# Fitting a nanobody to an ASCH domain

Let's begin with a tryptophan. It sits on a strand of our target, an ASCH domain-containing protein from Flavobacteriales, and meets tryptophans from the nanobody we are going to vary.

Here is the target: MKVLTLQIKRHFLEQILSGEKTDEFRDILPKNEKKYCKIVLHEDDNTYEVTEVVKYDAIRFFNGYKTDRPEVLIEIKNAFVDFEVDEEGVIEWEMEDGTIYPICCMVYQLGKVLERKNI

And the starting nanobody: EVQLVESGGGVVQPGRSLRLSCAASGFTFSDYAMHWVRQAPGKGLEWIGWINDEGSIGYNPSLKSLVTISRDDSTNTLYLQMNSLRAEDTAIYYCARRPEGGRPLGLDYWGKGTLVTVSS

Backbone model:
Amino acid sequence: MKVLTLQIKRHFLEQILSGEKTDEFRDILPKNEKKYCKIVLHEDDNTYEVTEVVKYDAIRFFNGYKTDRPEVLIEIKNAFVDFEVDEEGVIEWEMEDGTIYPICCMVYQLGKVLERKNI
Amino acid sequence: EVQLVESGGGVVQPGRSLRLSCAASGFTFSDYAMHWVRQAPGKGLEWIGWINDEGSIGYNPSLKSLVTISRDDSTNTLYLQMNSLRAEDTAIYYCARRPEGGRPLGLDYWGKGTLVTVSS
Repeated sequence: MKVLTLQIKRHFLEQILSGEKTDEFRDILPKNEKKYCKIVLHEDDNTYEVTEVVKYDAIRFFNGYKTDRPEVLIEIKNAFVDFEVDEEGVIEWEMEDGTIYPICCMVYQLGKVLERKNI
Repeated sequence: EVQLVESGGGVVQPGRSLRLSCAASGFTFSDYAMHWVRQAPGKGLEWIGWINDEGSIGYNPSLKSLVTISRDDSTNTLYLQMNSLRAEDTAIYYCARRPEGGRPLGLDYWGKGTLVTVSS
């Protein structure tokens, strides 16, 4: 089982446990892209293609860094990249170093809670 | 209650600079990514840029040469520095908060905005 490990604030972890929060969103940035996926820009028509989504079976959420920190392992039902779009297409942003990158996130659709500790 | 209050708007001549402020209260400001967005008369919303809780900054590429975003977590204040202003920069400028774990442009709280008019 391949597990993605993430930090999360207690409030949002509680929303996941209550069922109020069913989707988890994580920013995709140049520095973390390979953790989540592979995105290719086709410059001939200025379109983005997701050529790979890294398959995780579950997310292990931690709240904090103490040895007795809250911890939840939760099933991933589905995962995909979602792009922010406007009338002209995918919205882009420019980093301070001049890198152009699409505004996008990973969407993890959450399933059953598999383990929980200290919460 | 979450509150965002923009200030610093007004009438300025083309070519001048202006610094906008956004005072935040009712939440732990340093934990949140913050955004600037503007709306020119009769136009839709135009995203300007963000600054996240780790200090990373991203800009709308069409505006990057004109603006600088910064934050001061000790005073719960977000800033937008605008330089070489043009008539097309006339707009209501809003600050907005991005919820943790939400979509990149899914902003949950907005200020009422501050009007910037660039006119000779």

Every structure and outcome you meet is a computer prediction, with no experiment behind it. Numbering runs sequentially along each chain, without an antibody scheme.

Our tryptophan, target W93, rests against binder W47, W50 and P61, while CDR3 reaches toward target F25, D27 and I103. Each candidate alters the running best, and its changes carry forward only if it ranks higher.

## G58I, P104Y and L105K

In CDR2, G58 grazes target W93 and E94. In CDR3, P104 rests on target I103 and C105, and the L105 backbone hydrogen-bonds to target E84. With all three replaced, predicted affinity is far lower. No reliable pose emerges, so we cannot assign blame.

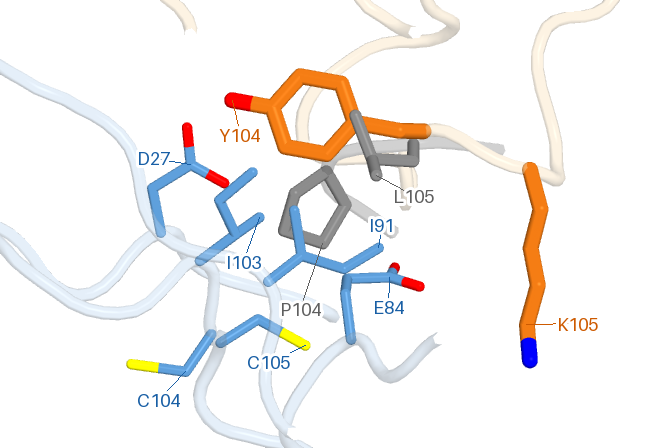
P104Y and L105K overlaid on the earlier pose near target E84, I103 and C105, with old side chains gray, new ones orange and target residues blue. Throughout, dashed lines are the polar contacts of just the one model drawn; the text counts only contacts that most of the models share.

## E54Q

E54, in CDR2, only brushes target K31. Removing its charge leaves the ranking about level. Glutamine finds no lasting partner, suggesting that the original contact matters little here.

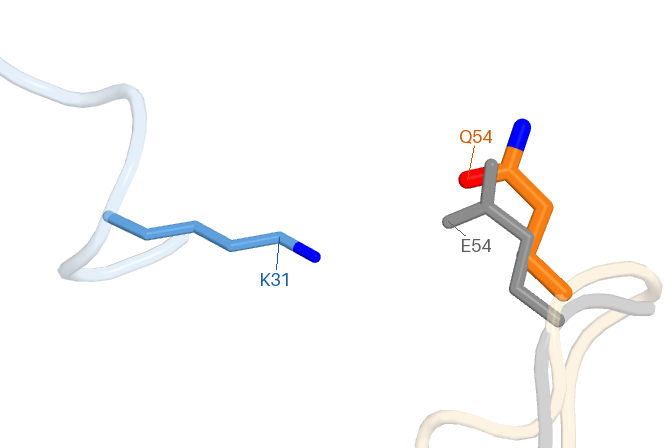
E54Q beside target K31.

## G58W, E100L and R103I

G58 skims target W93, E100 leans on target K9 and F12, and R103 lies against target F25 and salt-bridges D82. This trio is predicted to weaken binding. The new tryptophan reaches target L29, W93 and M95, but the D82 bridge and the hydrogen bond to target E84 vanish. Extra packing may not repay those losses.

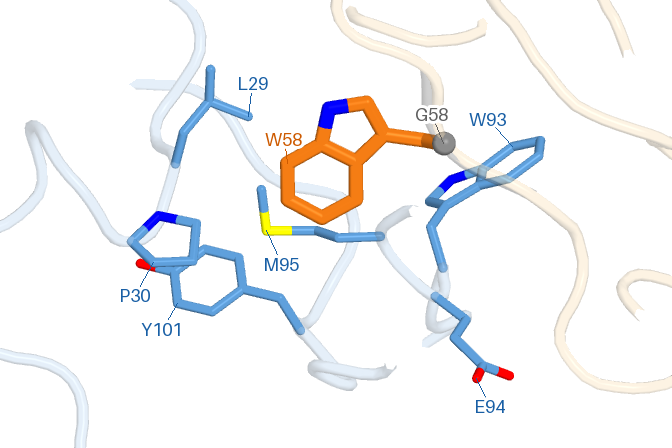
G58W among target L29, W93 and M95.

## E54Y, R98H and P104L

E54 is close to target K31, R98 in CDR3 pairs with target D27, and P104 covers target I103 and C105. The candidate ranks lower. Neither tyrosine nor histidine holds a contact, and leucine lies against target E84. Losing the salt bridge or the proline's fit could explain it.

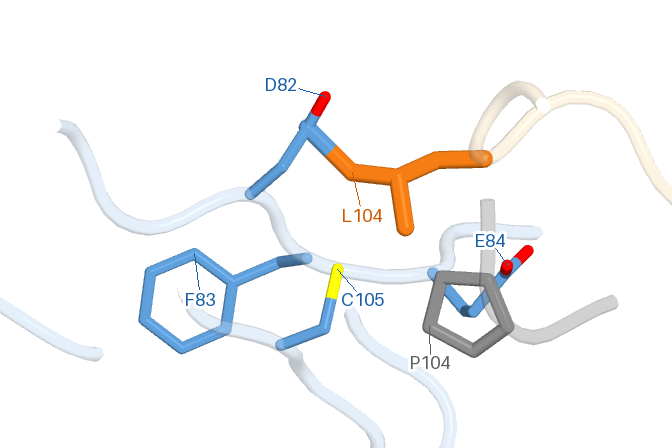
P104L near target E84 and C105, with the old binder overlaid on the new pose.

## G55S

G55, in CDR2, has no regular partner on the target. With serine, predicted affinity is essentially unchanged. Serine makes no lasting contact either, probably why it is tolerated.

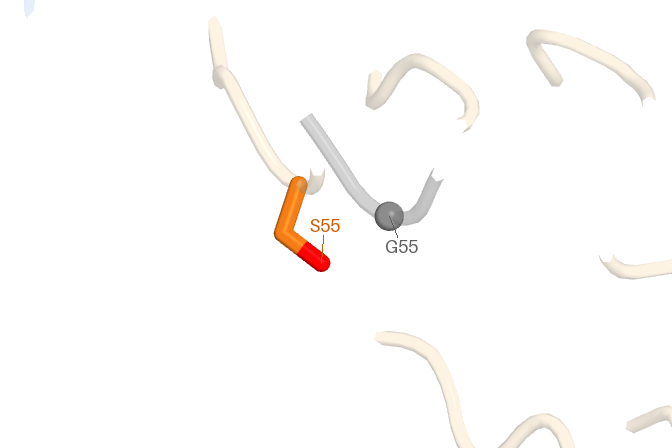
G55S, with no target residue near enough to draw.

## G58D

Now G58 changes alone, from its glancing position by target W93 and E94. Predicted affinity is lower. Aspartate presses against target W93 and M95, while binder K64 loses its packing with target E96. Perhaps a side chain here crowds the target strand.

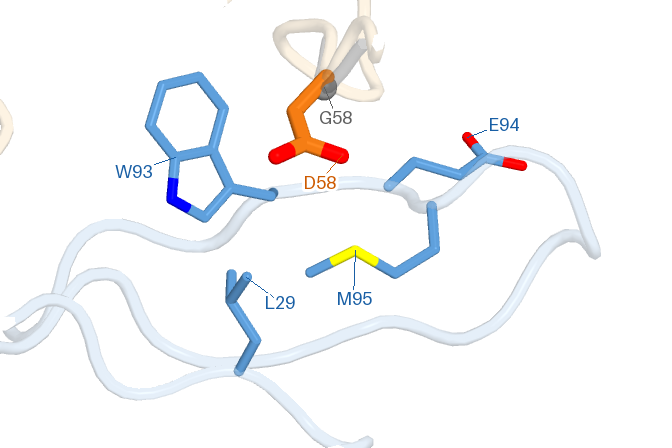
G58D beside target W93, E94 and M95.

## R103Y

R103 combines contact with target F25 and a salt bridge to D82. Tyrosine ranks about the same. It keeps F25, reaches target C105 and hydrogen-bonds to D82, so a positive charge seems optional.

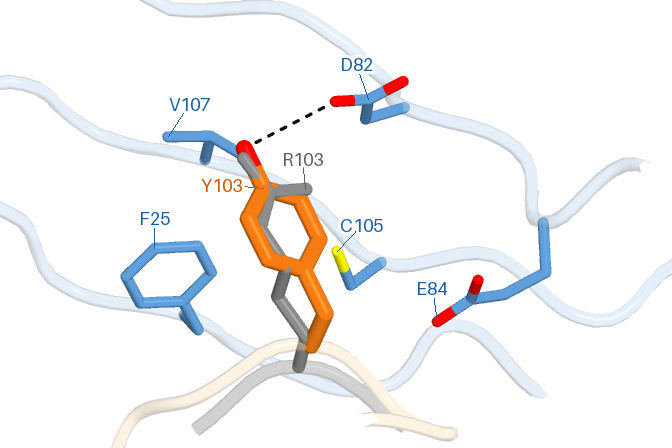
R103Y with target F25, D82 and C105.

## S56D, P99Y and R103N

S56, in CDR2, grazes target K31, P99 in CDR3 has no stable contact, and R103 bridges to target D82. Together, the changes are predicted to strengthen binding, and they enter the running best.

Aspartate salt-bridges K31 and touches target L29, asparagine hydrogen-bonds to D82, and tyrosine stays unengaged. Binder E100 also takes over from binder D31 in pairing with target K9. The K31 bridge may help, but no change is isolated.

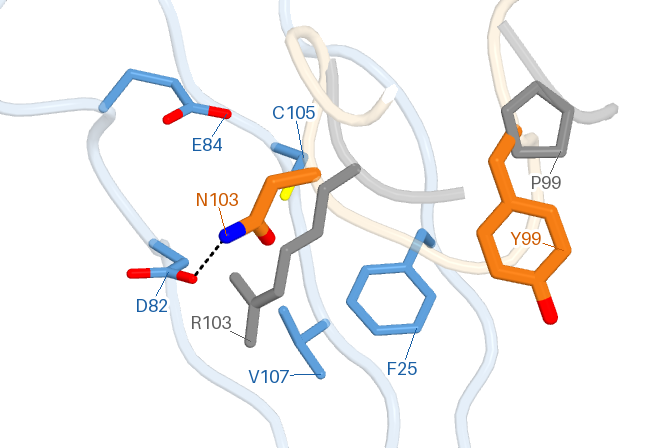
R103N and P99Y, with target F25 and D82.

## P104H

P104 now nestles among target E84, I103, C104 and C105. Histidine ranks lower. It merely brushes target F25, which suggests that proline's compact, rigid ring seats the loop on this patch.

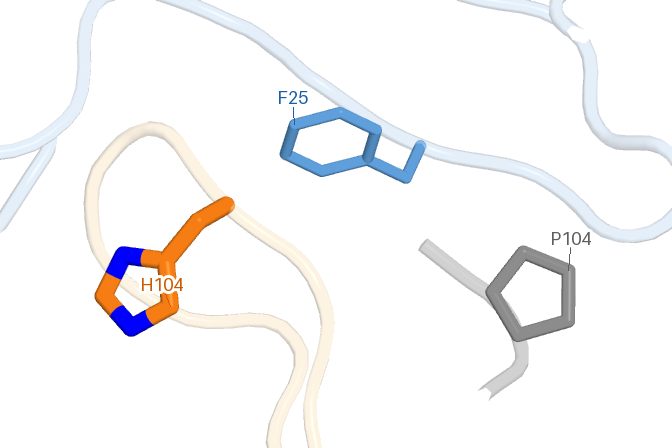
P104H near target F25, with the old binder overlaid on the new pose.

## N52E

N52, in CDR2, makes only faint contact with target L29. With glutamate, predicted affinity is higher, and we keep the change. E52 salt-bridges target K31, and binder Y99 settles against target F12. An acid meeting lysine's positive charge is a plausible reason.

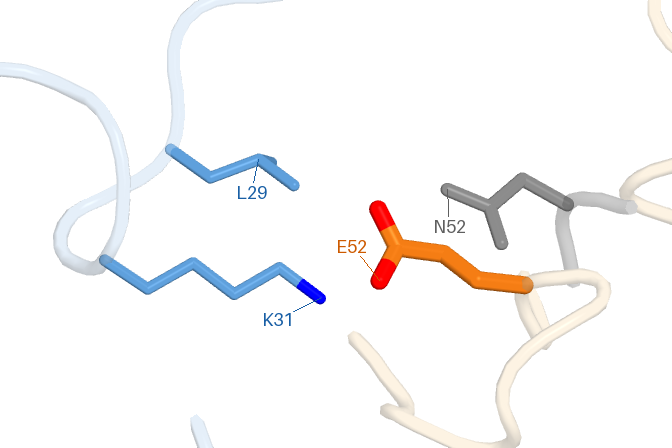
N52E beside target L29 and K31.

## R98F

R98 holds a salt bridge to target D27. Phenylalanine is predicted to weaken binding greatly, and the complex has no dependable pose. An uncharged ring cannot replace that pairing, so, recalling the histidine candidate, we infer that arginine is an anchor.

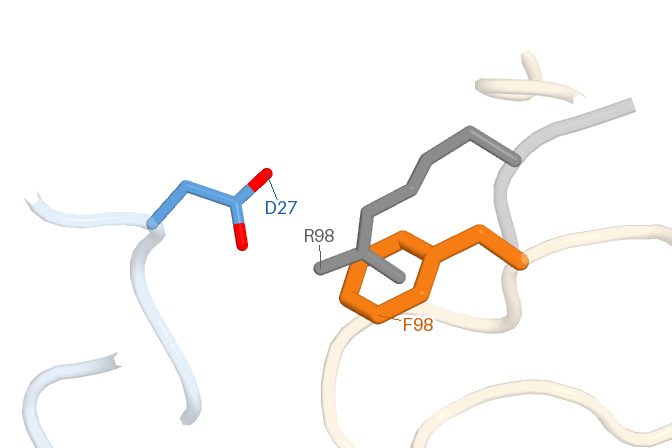
R98F with target D27.

## G101V

G101, in CDR3, lightly touches target F12, K21 and F25. Valine ranks far lower. It only skims F25, while the links from binder E52 to target K31 and binder N103 to target D82 disappear. The loop may need glycine's backbone freedom.

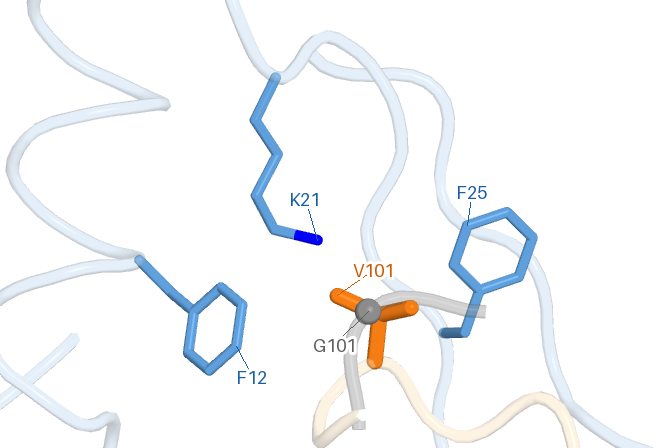
G101V near target F12, K21 and F25.

## D56T, E100A and N103R

D56 pairs with target K31, E100 with target K9, and N103 with target D82. Predicted affinity hardly moves, so the running best stands. Binder positions 52, 56 and 100 lose their salt bridges, but alanine still touches target F12, and arginine meets target F25 and bridges to D82. Gains and losses may cancel.

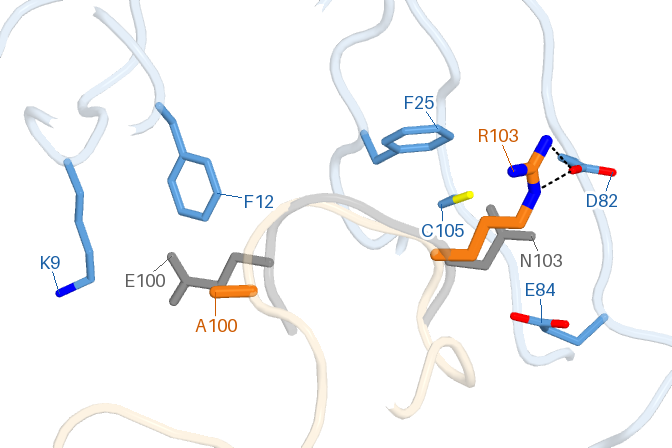
N103R and E100A, with target K9, F12, F25 and D82.

## G58A, N103R and P104G

G58 sits just by target W93, N103 hydrogen-bonds to target D82, and P104 rests on the patch around target I103. This candidate ranks much lower. Alanine meets target W93 and M95, and arginine bridges to D82, but glycine offers only a backbone hydrogen bond to target D27. Earlier single changes make positions 58 and 104 the suspects.

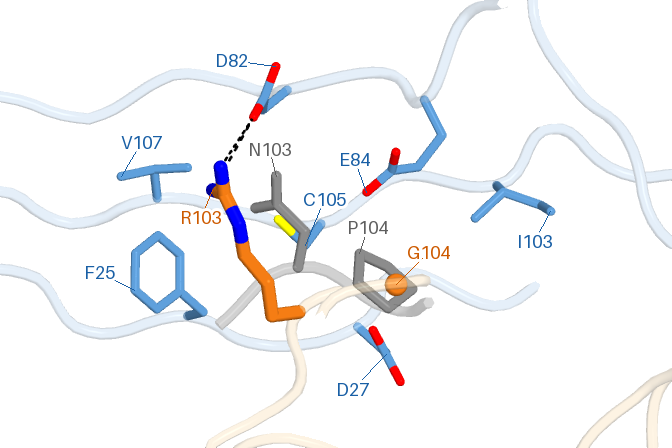
P104G and N103R, with target D27, D82 and I103.

## E54D

In the running best, E54 now salt-bridges target K31. Shortening it by one carbon is predicted to weaken binding sharply. Aspartate keeps the bridge, so the local contact doesn't explain this. Farther away, CDR3 loses links to target K9, F12 and D82, possibly because the pose shifts.

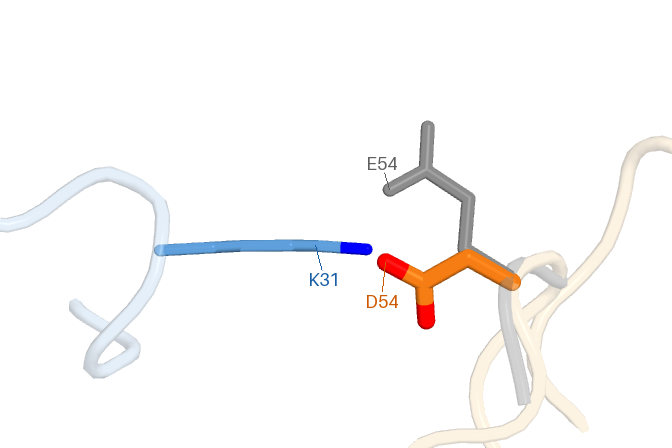
E54D beside target K31, with the old binder overlaid on the new pose.

## Y32R, G58D and L105F

Y32, in CDR1, leans on target K9, G58 grazes target W93, and L105 lies against target E84 and I103. Predicted affinity is much lower, with no trustworthy pose to inspect. G58D already ranks lower alone, but the others may contribute.

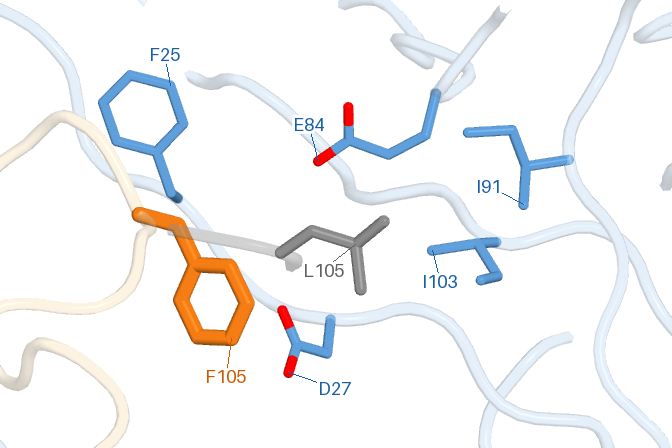
L105F overlaid on the earlier pose near target E84, I91 and I103.

## E52M, G102A and L105R

E52 pairs with target K31, G102 brushes target F25, and L105 engages target E84 and I103. The combination ranks far lower. Methionine loses the salt bridge, and alanine makes only light contacts. Arginine bridges to E84 but lacks leucine's backbone hydrogen bond and I103 packing, perhaps a poor exchange.

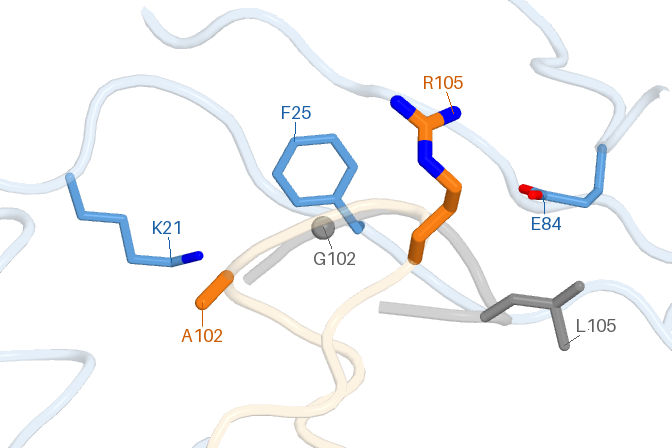
L105R and G102A near target K21, F25 and E84, with the old binder overlaid on the new pose.

## Y59W, N103R and G106D

Y59, in CDR2, bonds backbone to backbone with target E94, N103 hydrogen-bonds to target D82, and G106 skims target E84. Predicted affinity is higher, and all three changes stay.

Tryptophan keeps the backbone bond and spreads onto target M95 and E96. Arginine contacts target F25 and C105 and bridges to D82. These gains may outweigh putting aspartate near the like-charged E84 and losing the bridges from binder E52 and D56 to target K31. We cannot credit any one change.

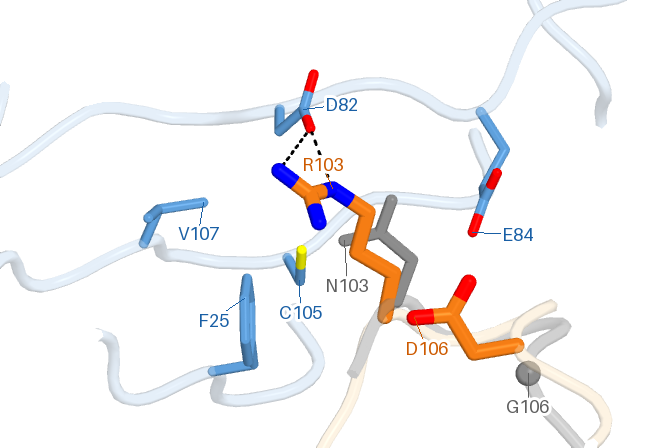
N103R and G106D, with target F25, D82, E84 and C105.

## N52E, S56D, Y59W, P99Y and G106D together

That candidate is the best of the series, ranking far higher than the start, with a confidently predicted interface. Position 103 is back to arginine.

Its sequence is: EVQLVESGGGVVQPGRSLRLSCAASGFTFSDYAMHWVRQAPGKGLEWIGWIEDEGDIGWNPSLKSLVTISRDDSTNTLYLQMNSLRAEDTAIYYCARRYEGGRPLDLDYWGKGTLVTVSS

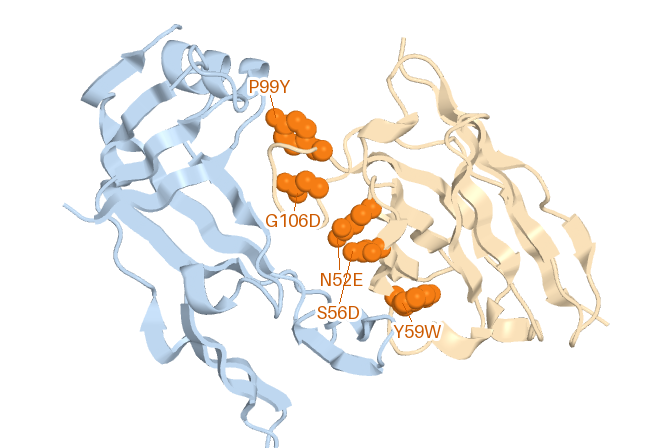
The final complex, with the target pale blue, the binder pale orange and side chains that differ from the start as orange spheres.

So what does this target want? The predictions favor a broad surface around target W93, supplied by binder W47, W50, W59 and P61, with K64 pairing with target E94. Of these, only position 59 is varied here.

In CDR3, they favor arginine at 98 for target D27, glycine at 101, and proline at 104 against target I103 and C105. Leucine looks useful at 105, though it never changes alone. Position 103 accepts several side chains that can donate a hydrogen bond to target D82. Acids near target K31 can help, although their bridges appear dispensable.

The changes to avoid, on these predictions, are adding a side chain at binder position 58, putting valine at 101, shortening E54 to aspartate, and replacing R98 or P104.